# Substitutions in a nanobody designed against a Mycenaceae nitroreductase

The target was a nitroreductase from Mycenaceae, or possibly one domain of it: MSASYLDAITVRRSNYALTNKSSVSDEKLQNIIKHAVKHCPTPFNSQTSRVILVTGATHIKLWEAVIGALLPMIPEGNTWTHFAGLLDLHKGGYGSVMFFEDQAIVDGIIQKQPFVANQFPDWNKNAAGILHATIWTAFSLEGLAATLQHPPLTAEMIAGLNLGFDVPSTWKSTAILPFGDPAAPPKEKTFSPVEDRFKVAKS

Starting nanobody, numbered sequentially along the chain: EVQLQASGGGLVQAGGSLRLSCAASRSLSDFVAMGWYRQAPGKQRELVASIVSSLPTLYPDSVKGRFAISRDNAENTVYLQMNSLKPEDTAVYYCNTADKRGEEFWGQGTQVTVSS

The two are predicted to dock like this:
Amino acid sequence: MSASYLDAITVRRSNYALTNKSSVSDEKLQNIIKHAVKHCPTPFNSQTSRVILVTGATHIKLWEAVIGALLPMIPEGNTWTHFAGLLDLHKGGYGSVMFFEDQAIVDGIIQKQPFVANQFPDWNKNAAGILHATIWTAFSLEGLAATLQHPPLTAEMIAGLNLGFDVPSTWKSTAILPFGDPAAPPKEKTFSPVEDRFKVAKS
Amino acid sequence: EVQLQASGGGLVQAGGSLRLSCAASRSLSDFVAMGWYRQAPGKQRELVASIVSSLPTLYPDSVKGRFAISRDNAENTVYLQMNSLKPEDTAVYYCNTADKRGEEFWGQGTQVTVSS
């Protein structure tokens, strides 16, 4: 019974080779995202996660904004071509899933539950990671290439996207998942010994 | 498995010109980005020109207006045209590329020496 889930996490890979096409309908993309947002676990059932799907011109605007913010920050040395190339690959995708956590809800829970104030932000980040991995895996099962990215995304950058709705300033960006039909398979992956990463302790 | 071969370096007098070539073992359409770098003795490697698929060509101020990056897709070759050369342009010049999987490849360097 768990074998199908374990197969799914095996299939999910970082694949940077995006195209600007999607063999998965916009309706199905939206239904996958809504299902994951509804059912992924959050601490105290706080339901803090917020998600925006952008495609077409809005996806391109997103990555142009990210590129504009990051290019001036690329350090001296030999990494420009690689870094700028990666950003351009993301821009070349079909769309992006933008992930946020609503900090107002997080702050409210900390105020109500002061004994968890030191831990709850970490628990919130753990929950965001569960949602990131869930949507990424579902997209991979549909045959999409995707890669999870963490650029800075300011309120000014979000406002410049002209989304047609207000994005509350309390929504803090946690990741962006650019995606599209693959142009190439992912790179071969190697694994360190699992035995070094997993131990059993008997009673 | 991508091979890049840089050539065209040499000794040139200040004010002169050189054209560097970087021949790729694959079609240039396989790459999202291409660039030229240089490294002078005792200094860090620095970018001198780049082409990224949907971005404008980039040049640092030290070479802007004097250097031009270009490519010939039919010959799978990236060029660096260097004009009005100065002694401070003396360095080993390297080309590199990034493919559509995000992998980066480097050519061997070619020495450019500008005499005063």
């Amino acid at each position: 019974m768990s074998a199908s889930y374990l197969d799914a996490i095996t299939v999910r890979r970082s694949n940077y080779a995006l195209t600007n096409k999607s063999s998965v309908s916009d309706e199905k993309l939206q239904n996958i995202i809504k299902h994951a947002v509804k059912h992924c676990p959050t601490p105290f059932n706080s339901q803090t996660s917020r998600v925006i799907l952008v495609t077409g011109a809005t996806h391109i605007k997103l990555w142009e904004a990210v590129i504009g913010a990051l290019l001036p920050m690329i350090p001296e040395g030999n990494t420009w071509t690689h870094f700028a190339g990666l950003l351009d690959l993301h821009k070349g995708g079909y769309g992006s899933v933008m992930f946020f956590e609503d900090q107002a809800i997080v702050d409210g829970i900390i105020q109500k539950q002061p004994f968890v104030a030191n831990q709850f932000p970490d628990w919130n980040k753990n929950a965001a990671g569960i949602l990131h991995a869930t949507i990424w895996t579902a997209f991979s099962l549909e045959g999409l290439a995707a890669t999870l990215q963490h650029p800075p995304l300011t309120a000014e950058m979000i406002a410049g996207l002209n989304l047609g709705f207000d994005v509350p300033s309390t929504w803090k960006s946690t990741a962006i998942l650019p995606f599209g039909d693959p142009a190439a398979p992912p790179k071969e992956k190697t694994f360190s010994p699992v035995e070094d990463r997993f131990k059993v302790a008997k009673s | 498995e991508v091979q890049l071969q840089a050539s065209g370096g040499g000794l040139v007098q200040a004010g002169g010109s050189l054209r560097l070539s970087c021949a790729a073992s694959r079609s240039l359409s396989d790459f999202v980005a291409m660039g030229w770098y240089r490294q002078a003795p005792g200094k860090q490697r620095e970018l001198v020109a780049s082409i990224v698929s949907s971005l404008p060509t980039l040049y640092p101020d030290s070479v802007k207006g004097r250097f031009a990056i270009s490519r010939d897709n039919a010959e799978n070759t990236v060029y660096l045209q260097m004009n009005s050369l100065k002694p401070e342009d003396t360095a080993v010049y390297y080309c590199n590329t990034a493919d559509k999987r995000g992998e980066e490849f480097w050519g061997q360097g070619t020495q450019v020496t500008v005499s005063s």

All structures, and every gain or loss in binding, were computed rather than measured.

1. The first candidate carried Ala98→Leu and Glu104→Asp in the binder's CDR3. Ala98 had only grazed target Thr81 and His82, while Glu104 rested against that histidine. In this variant, predicted recognition of the target improved over the starting design, making it the incumbent. Leu98 lay against target His82, Gly85 and Leu86, and Asp104 added a hydrogen bond to His82. Binder Leu47 gained a backbone hydrogen bond with target Glu76, while binder Ala33 and Asn96 lost contacts with target Thr81. Leucine probably covered helix surface left open by the glycine, though either substitution could have supplied the gain.

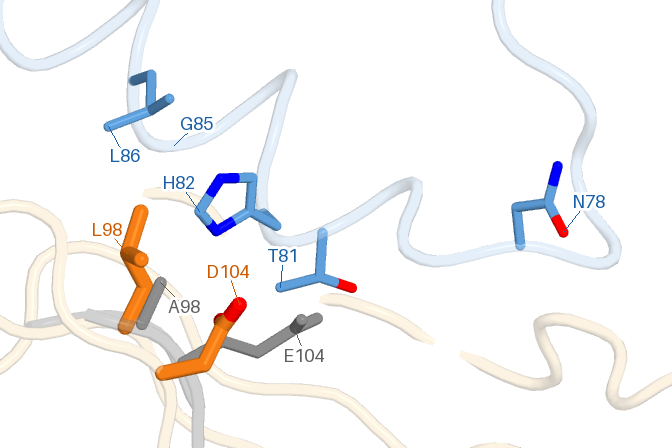
Ala98→Leu and Glu104→Asp, with old side chains in gray, new ones in orange, and target residues including His82, Gly85 and Leu86 in blue. These views use one predicted model apiece and draw its polar contacts as dashes; some don't hold up in repeat predictions, and the text doesn't count them.

2. Next came Leu98→Phe and Gly102→Ile. Leu98 had covered target His82, Gly85 and Leu86, and Gly102 had brushed target His82, Leu86, Leu89 and Lys187. Upon these substitutions, the complex was predicted to form less readily, so the incumbent stayed. Phe98 kept leucine's partners, and Ile102 met target Tyr16 and Leu86 while its backbone hydrogen-bonded to Lys187. However, binder Tyr37 lost its hydrogen bonds and packing with target Thr81, suggesting that the extra bulk shifted the interface.

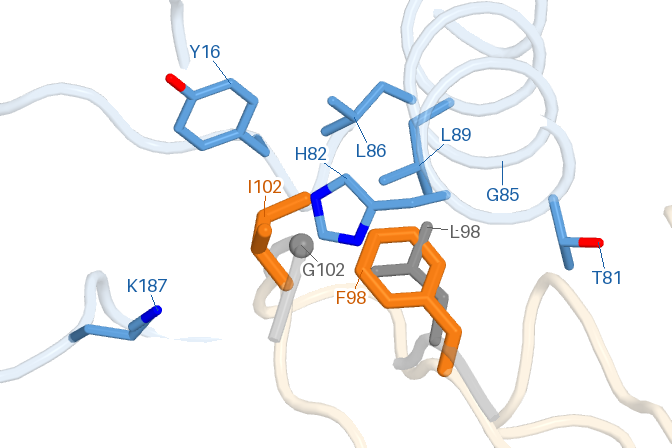
Leu98→Phe and Gly102→Ile near target Tyr16, His82, Leu86 and Lys187.

3. Ala33→Leu changed a CDR1 residue lightly touching target Thr81 and Gly85, and Leu98→Ile changed the leucine on the same helix. The computed binding verdict was much worse. No reliable binding arrangement emerged, so there were no new contacts to interpret. Position 33 may have lacked room, or isoleucine's branching near the backbone may have fitted poorly.

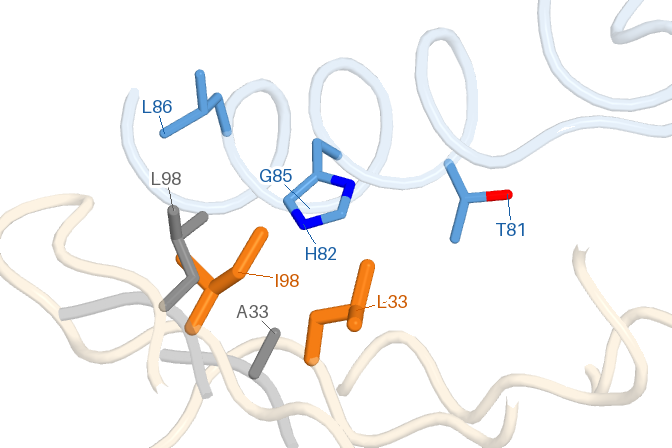
Ala33→Leu and Leu98→Ile beside target Thr81, His82, Gly85 and Leu86.

4. This candidate combined Leu58→Tyr in CDR2 with Lys100→Leu in CDR3. Leu58 had leaned on target Trp80; Lys100 had touched target Leu89 and shared a backbone hydrogen bond with Ala17. Honestly, the mutant looked like an improvement in the prediction, and it became the incumbent. Tyr58 kept target Trp80 and added packing and a hydrogen bond with Glu76, whereas Leu100 only skimmed target Tyr16, Ala17 and Leu89. Tyrosine, offering both a ring and a hydroxyl, seemed the likelier contributor, but it was not tested alone.

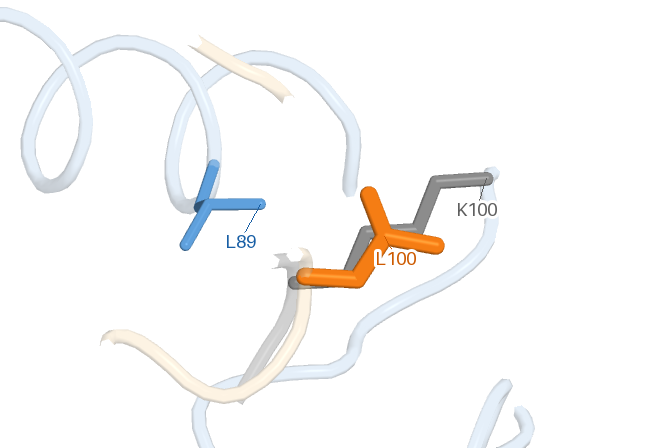
Lys100→Leu beside target Leu89.

5. Met34→Leu in CDR1 came with Leu100→Arg. Both old residues had made only glancing contact, Met34 with target Thr81 and Leu100 with target Tyr16, Ala17 and Leu89. Modelled recognition in this variant was better than in the incumbent, which it replaced. Arg100 hydrogen-bonded to the backbone of target Leu18, Leu34 remained marginal, and binder Leu98 lost its packing against target Leu86. Arginine's long reach and hydrogen-bond donors plausibly suited that target loop, although an effect of Leu34 within the nanobody could not be excluded.

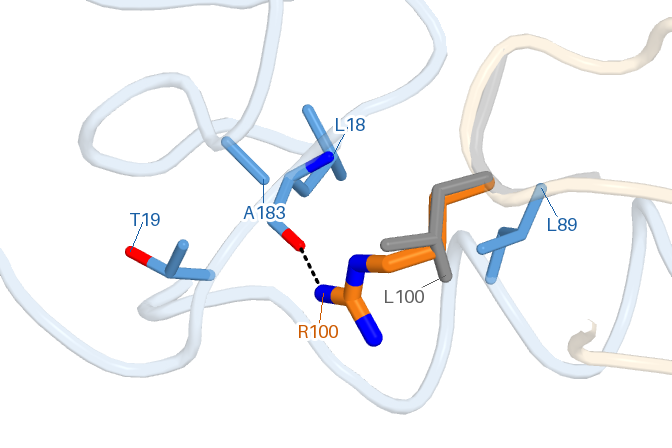
Leu100→Arg near target Leu18, Thr19, Leu89 and Ala183.

6. Ser50→Val altered a CDR2 residue set against target Trp80, and Leu98→Tyr altered the contact with target His82 and Gly85. With both in place, the complex was expected to form far less readily. The nanobody could not be placed with confidence. Crowding at either position was a possible cause.

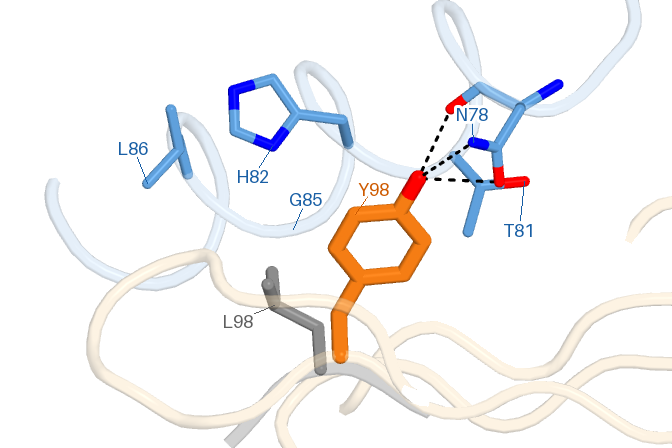
Leu98→Tyr near target Thr81, His82, Gly85 and Leu86.

7. Leu55→Tyr and Arg101→Phe replaced the binder residues lying against target Ile67 and Ala184, respectively. The verdict on predicted binding was a large decline. The model gave no trustworthy complex. Perhaps a rigid ring fitted poorly where a smaller leucine or a flexible arginine had sat.

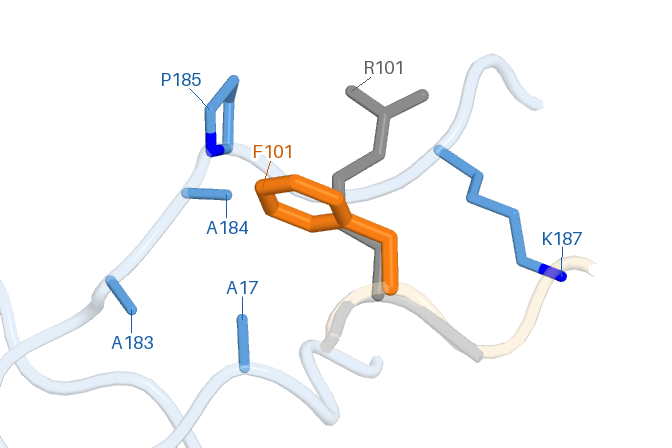
Arg101→Phe, laid onto the incumbent's pose, near target Ala184, Pro185 and Lys187.

8. In Leu34→Ser with Leu98→Ser, the first leucine had scarcely reached target Thr81, while the second covered target His82 and Gly85. Frankly, this mutant looked like a step backward in the model. Ser34 stayed marginal and Ser98 only brushed target His82, although binder Tyr37 gained a hydrogen bond to the backbone of target Asn78. Lost nonpolar packing, at the interface or within the nanobody, was the likely cost.

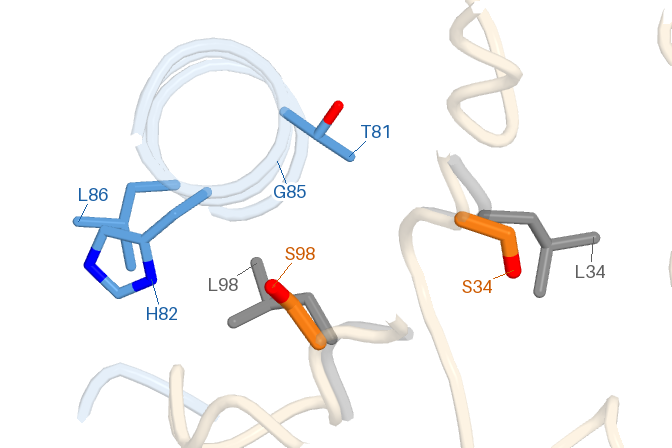
Leu34→Ser and Leu98→Ser beside target Thr81, His82, Gly85 and Leu86.

9. Tyr58→Leu was paired with Arg100→Ile. Tyr58 had engaged target Glu76 and Trp80, and Arg100 the backbone of target Leu18. Predicted recognition in this variant was far poorer than in the incumbent. Leu58 retained only target Trp80, and Ile100 settled against target Ala17. Binder Leu98 regained target Leu86, but binder Pro60 lost target Glu76. Hydrogen bonds disappeared at both substituted positions, and the new nonpolar contacts apparently could not compensate.

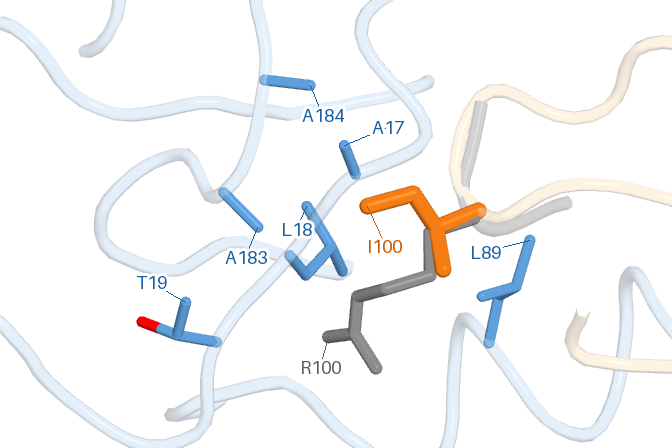
Arg100→Ile near target Ala17, Leu18 and Leu89.

10. Gly35→Glu changed a CDR1 residue just touching target Thr81, and Arg101→Lys changed the contact with target Ala184. Upon these substitutions, the modelled complex formed much less readily. Its geometry was too uncertain to read. Lysine preserved the charge, so suspicion fell more on placing glutamate where there had been no side chain, but the two effects were not separated.

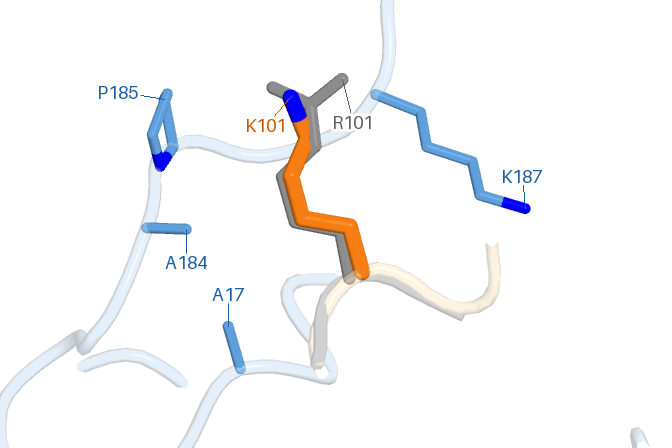
Arg101→Lys near target Ala184, Pro185 and Lys187.

11. Ser50→Lys and Arg100→Lys put lysines at the binder's contacts with target Trp80 and the Leu18 backbone. The computed verdict was that binding worsened sharply. No convincing placement was found. A long, charged chain may not have fitted beside the tryptophan, or Lys100 may have missed arginine's hydrogen bond.

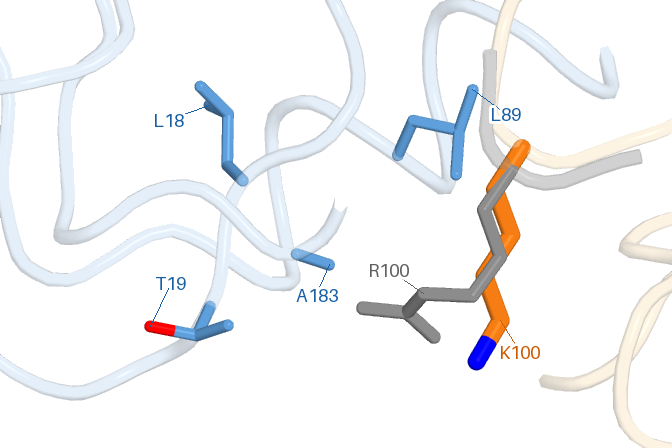
Arg100→Lys near target Leu18, Thr19 and Leu89.

12. This candidate carried Ala33→Asp and Leu55→Val. Ala33 had sat at the edge of target Thr81 and Gly85, and Leu55 against target Ile67. Honestly, the prediction made it look like a big step backward. Without a dependable structure, the reasons were guesses: aspartate might have buried a charge, or valine might have fallen short of the target.

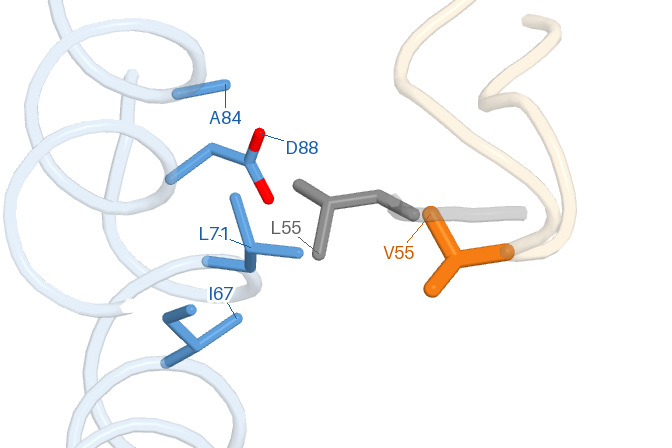
Leu55→Val, laid onto the incumbent's pose, near target Ile67, Leu71 and Ala84.

13. Arg100→Phe and Glu103→Lys both fell in CDR3, where Arg100 had bonded to the backbone of target Leu18 and Glu103 had grazed target Lys187. In this variant, computed recognition fell far below the incumbent's. No clear binding mode emerged. Phenylalanine's side chain could not donate a hydrogen bond, and Lys103 may have repelled the target's lysine.

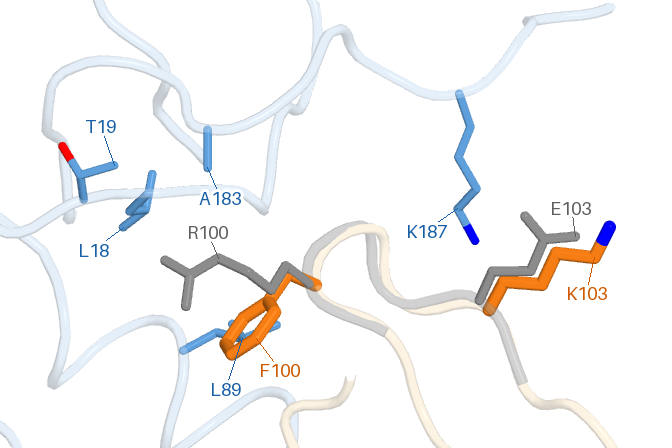
Arg100→Phe and Glu103→Lys, laid onto the incumbent's pose, near target Leu18 and Lys187.

14. Ser50→His and Arg101→Tyr introduced rings where the binder had met target Trp80 and Ala184. After these substitutions, the complex was predicted to form far less readily. The nanobody's position was unresolved, so a poor fit of either ring remained only a possibility.

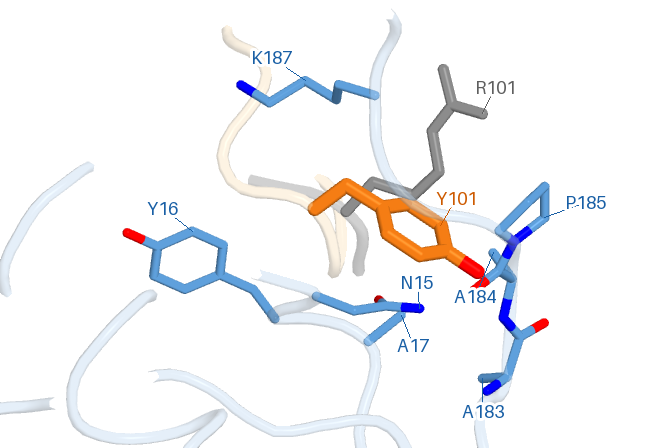
Arg101→Tyr, laid onto the incumbent's pose, near target Tyr16, Ala184 and Lys187.

15. Ser50→Met and Arg101→Phe changed the same contacts with target Trp80 and Ala184. The predicted binding verdict was much worse, and the incumbent stayed. There was no credible complex to inspect. The result fitted a need for a small residue at 50, for arginine at 101, or for both.

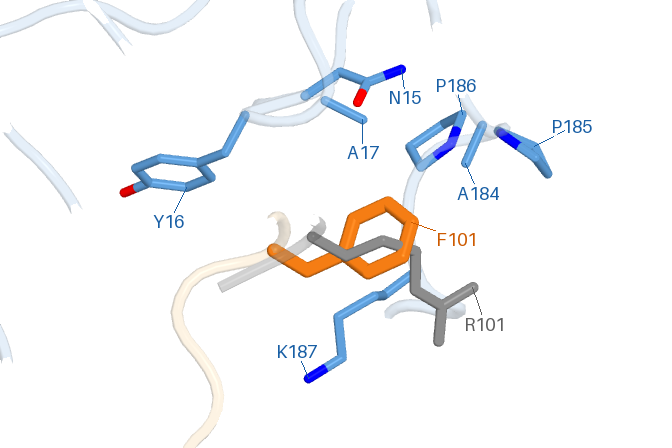
Arg101→Phe near target Tyr16, Ala184, Pro185 and Lys187.

The best design was candidate 5, predicted to bind far better than the start and modelled with a confident interface. Relative to the start, it carried Met34→Leu, Leu58→Tyr, Ala98→Leu, Lys100→Arg and Glu104→Asp.

Final sequence: EVQLQASGGGLVQAGGSLRLSCAASRSLSDFVALGWYRQAPGKQRELVASIVSSLPTYYPDSVKGRFAISRDNAENTVYLQMNSLKPEDTAVYYCNTLDRRGEDFWGQGTQVTVSS

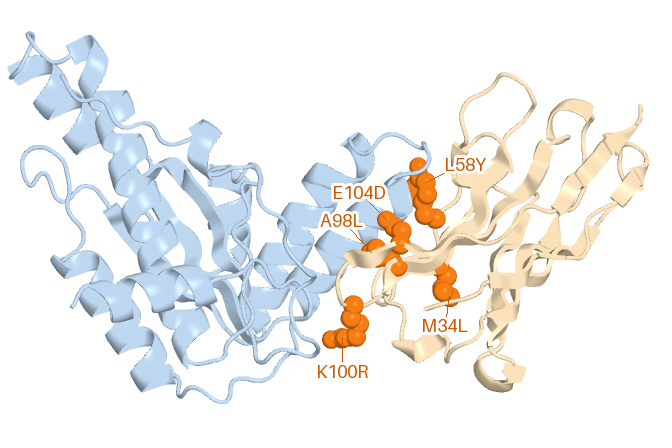
The final complex, with the target in pale blue, the binder in pale orange, and side chains that differ from the start as orange spheres.

The predictions favored a binder that covered the target's helix from Trp80 to Leu89 with moderately sized nonpolar side chains: Val32, Leu47, Val52 and Leu98, with Leu55 nearby on target Ile67. Around these, they favored hydrogen-bonding side chains, with binder Tyr37 on target Thr81, Ser54 on target Asp88 and Lys91, Tyr58 on target Glu76, Asp104 on target His82, and Arg100 on the backbone of target Leu18.

Because substitutions came in pairs, the warnings for individual binder positions were tentative. The predictions favored keeping Ala33, Gly35, Ser50 and Gly102 small and retaining Leu55, Arg101 and Glu103. They disfavored candidates that exchanged Leu98 for an aromatic residue, isoleucine or serine, or that gave up the hydrogen bonds at 58 and 100 together.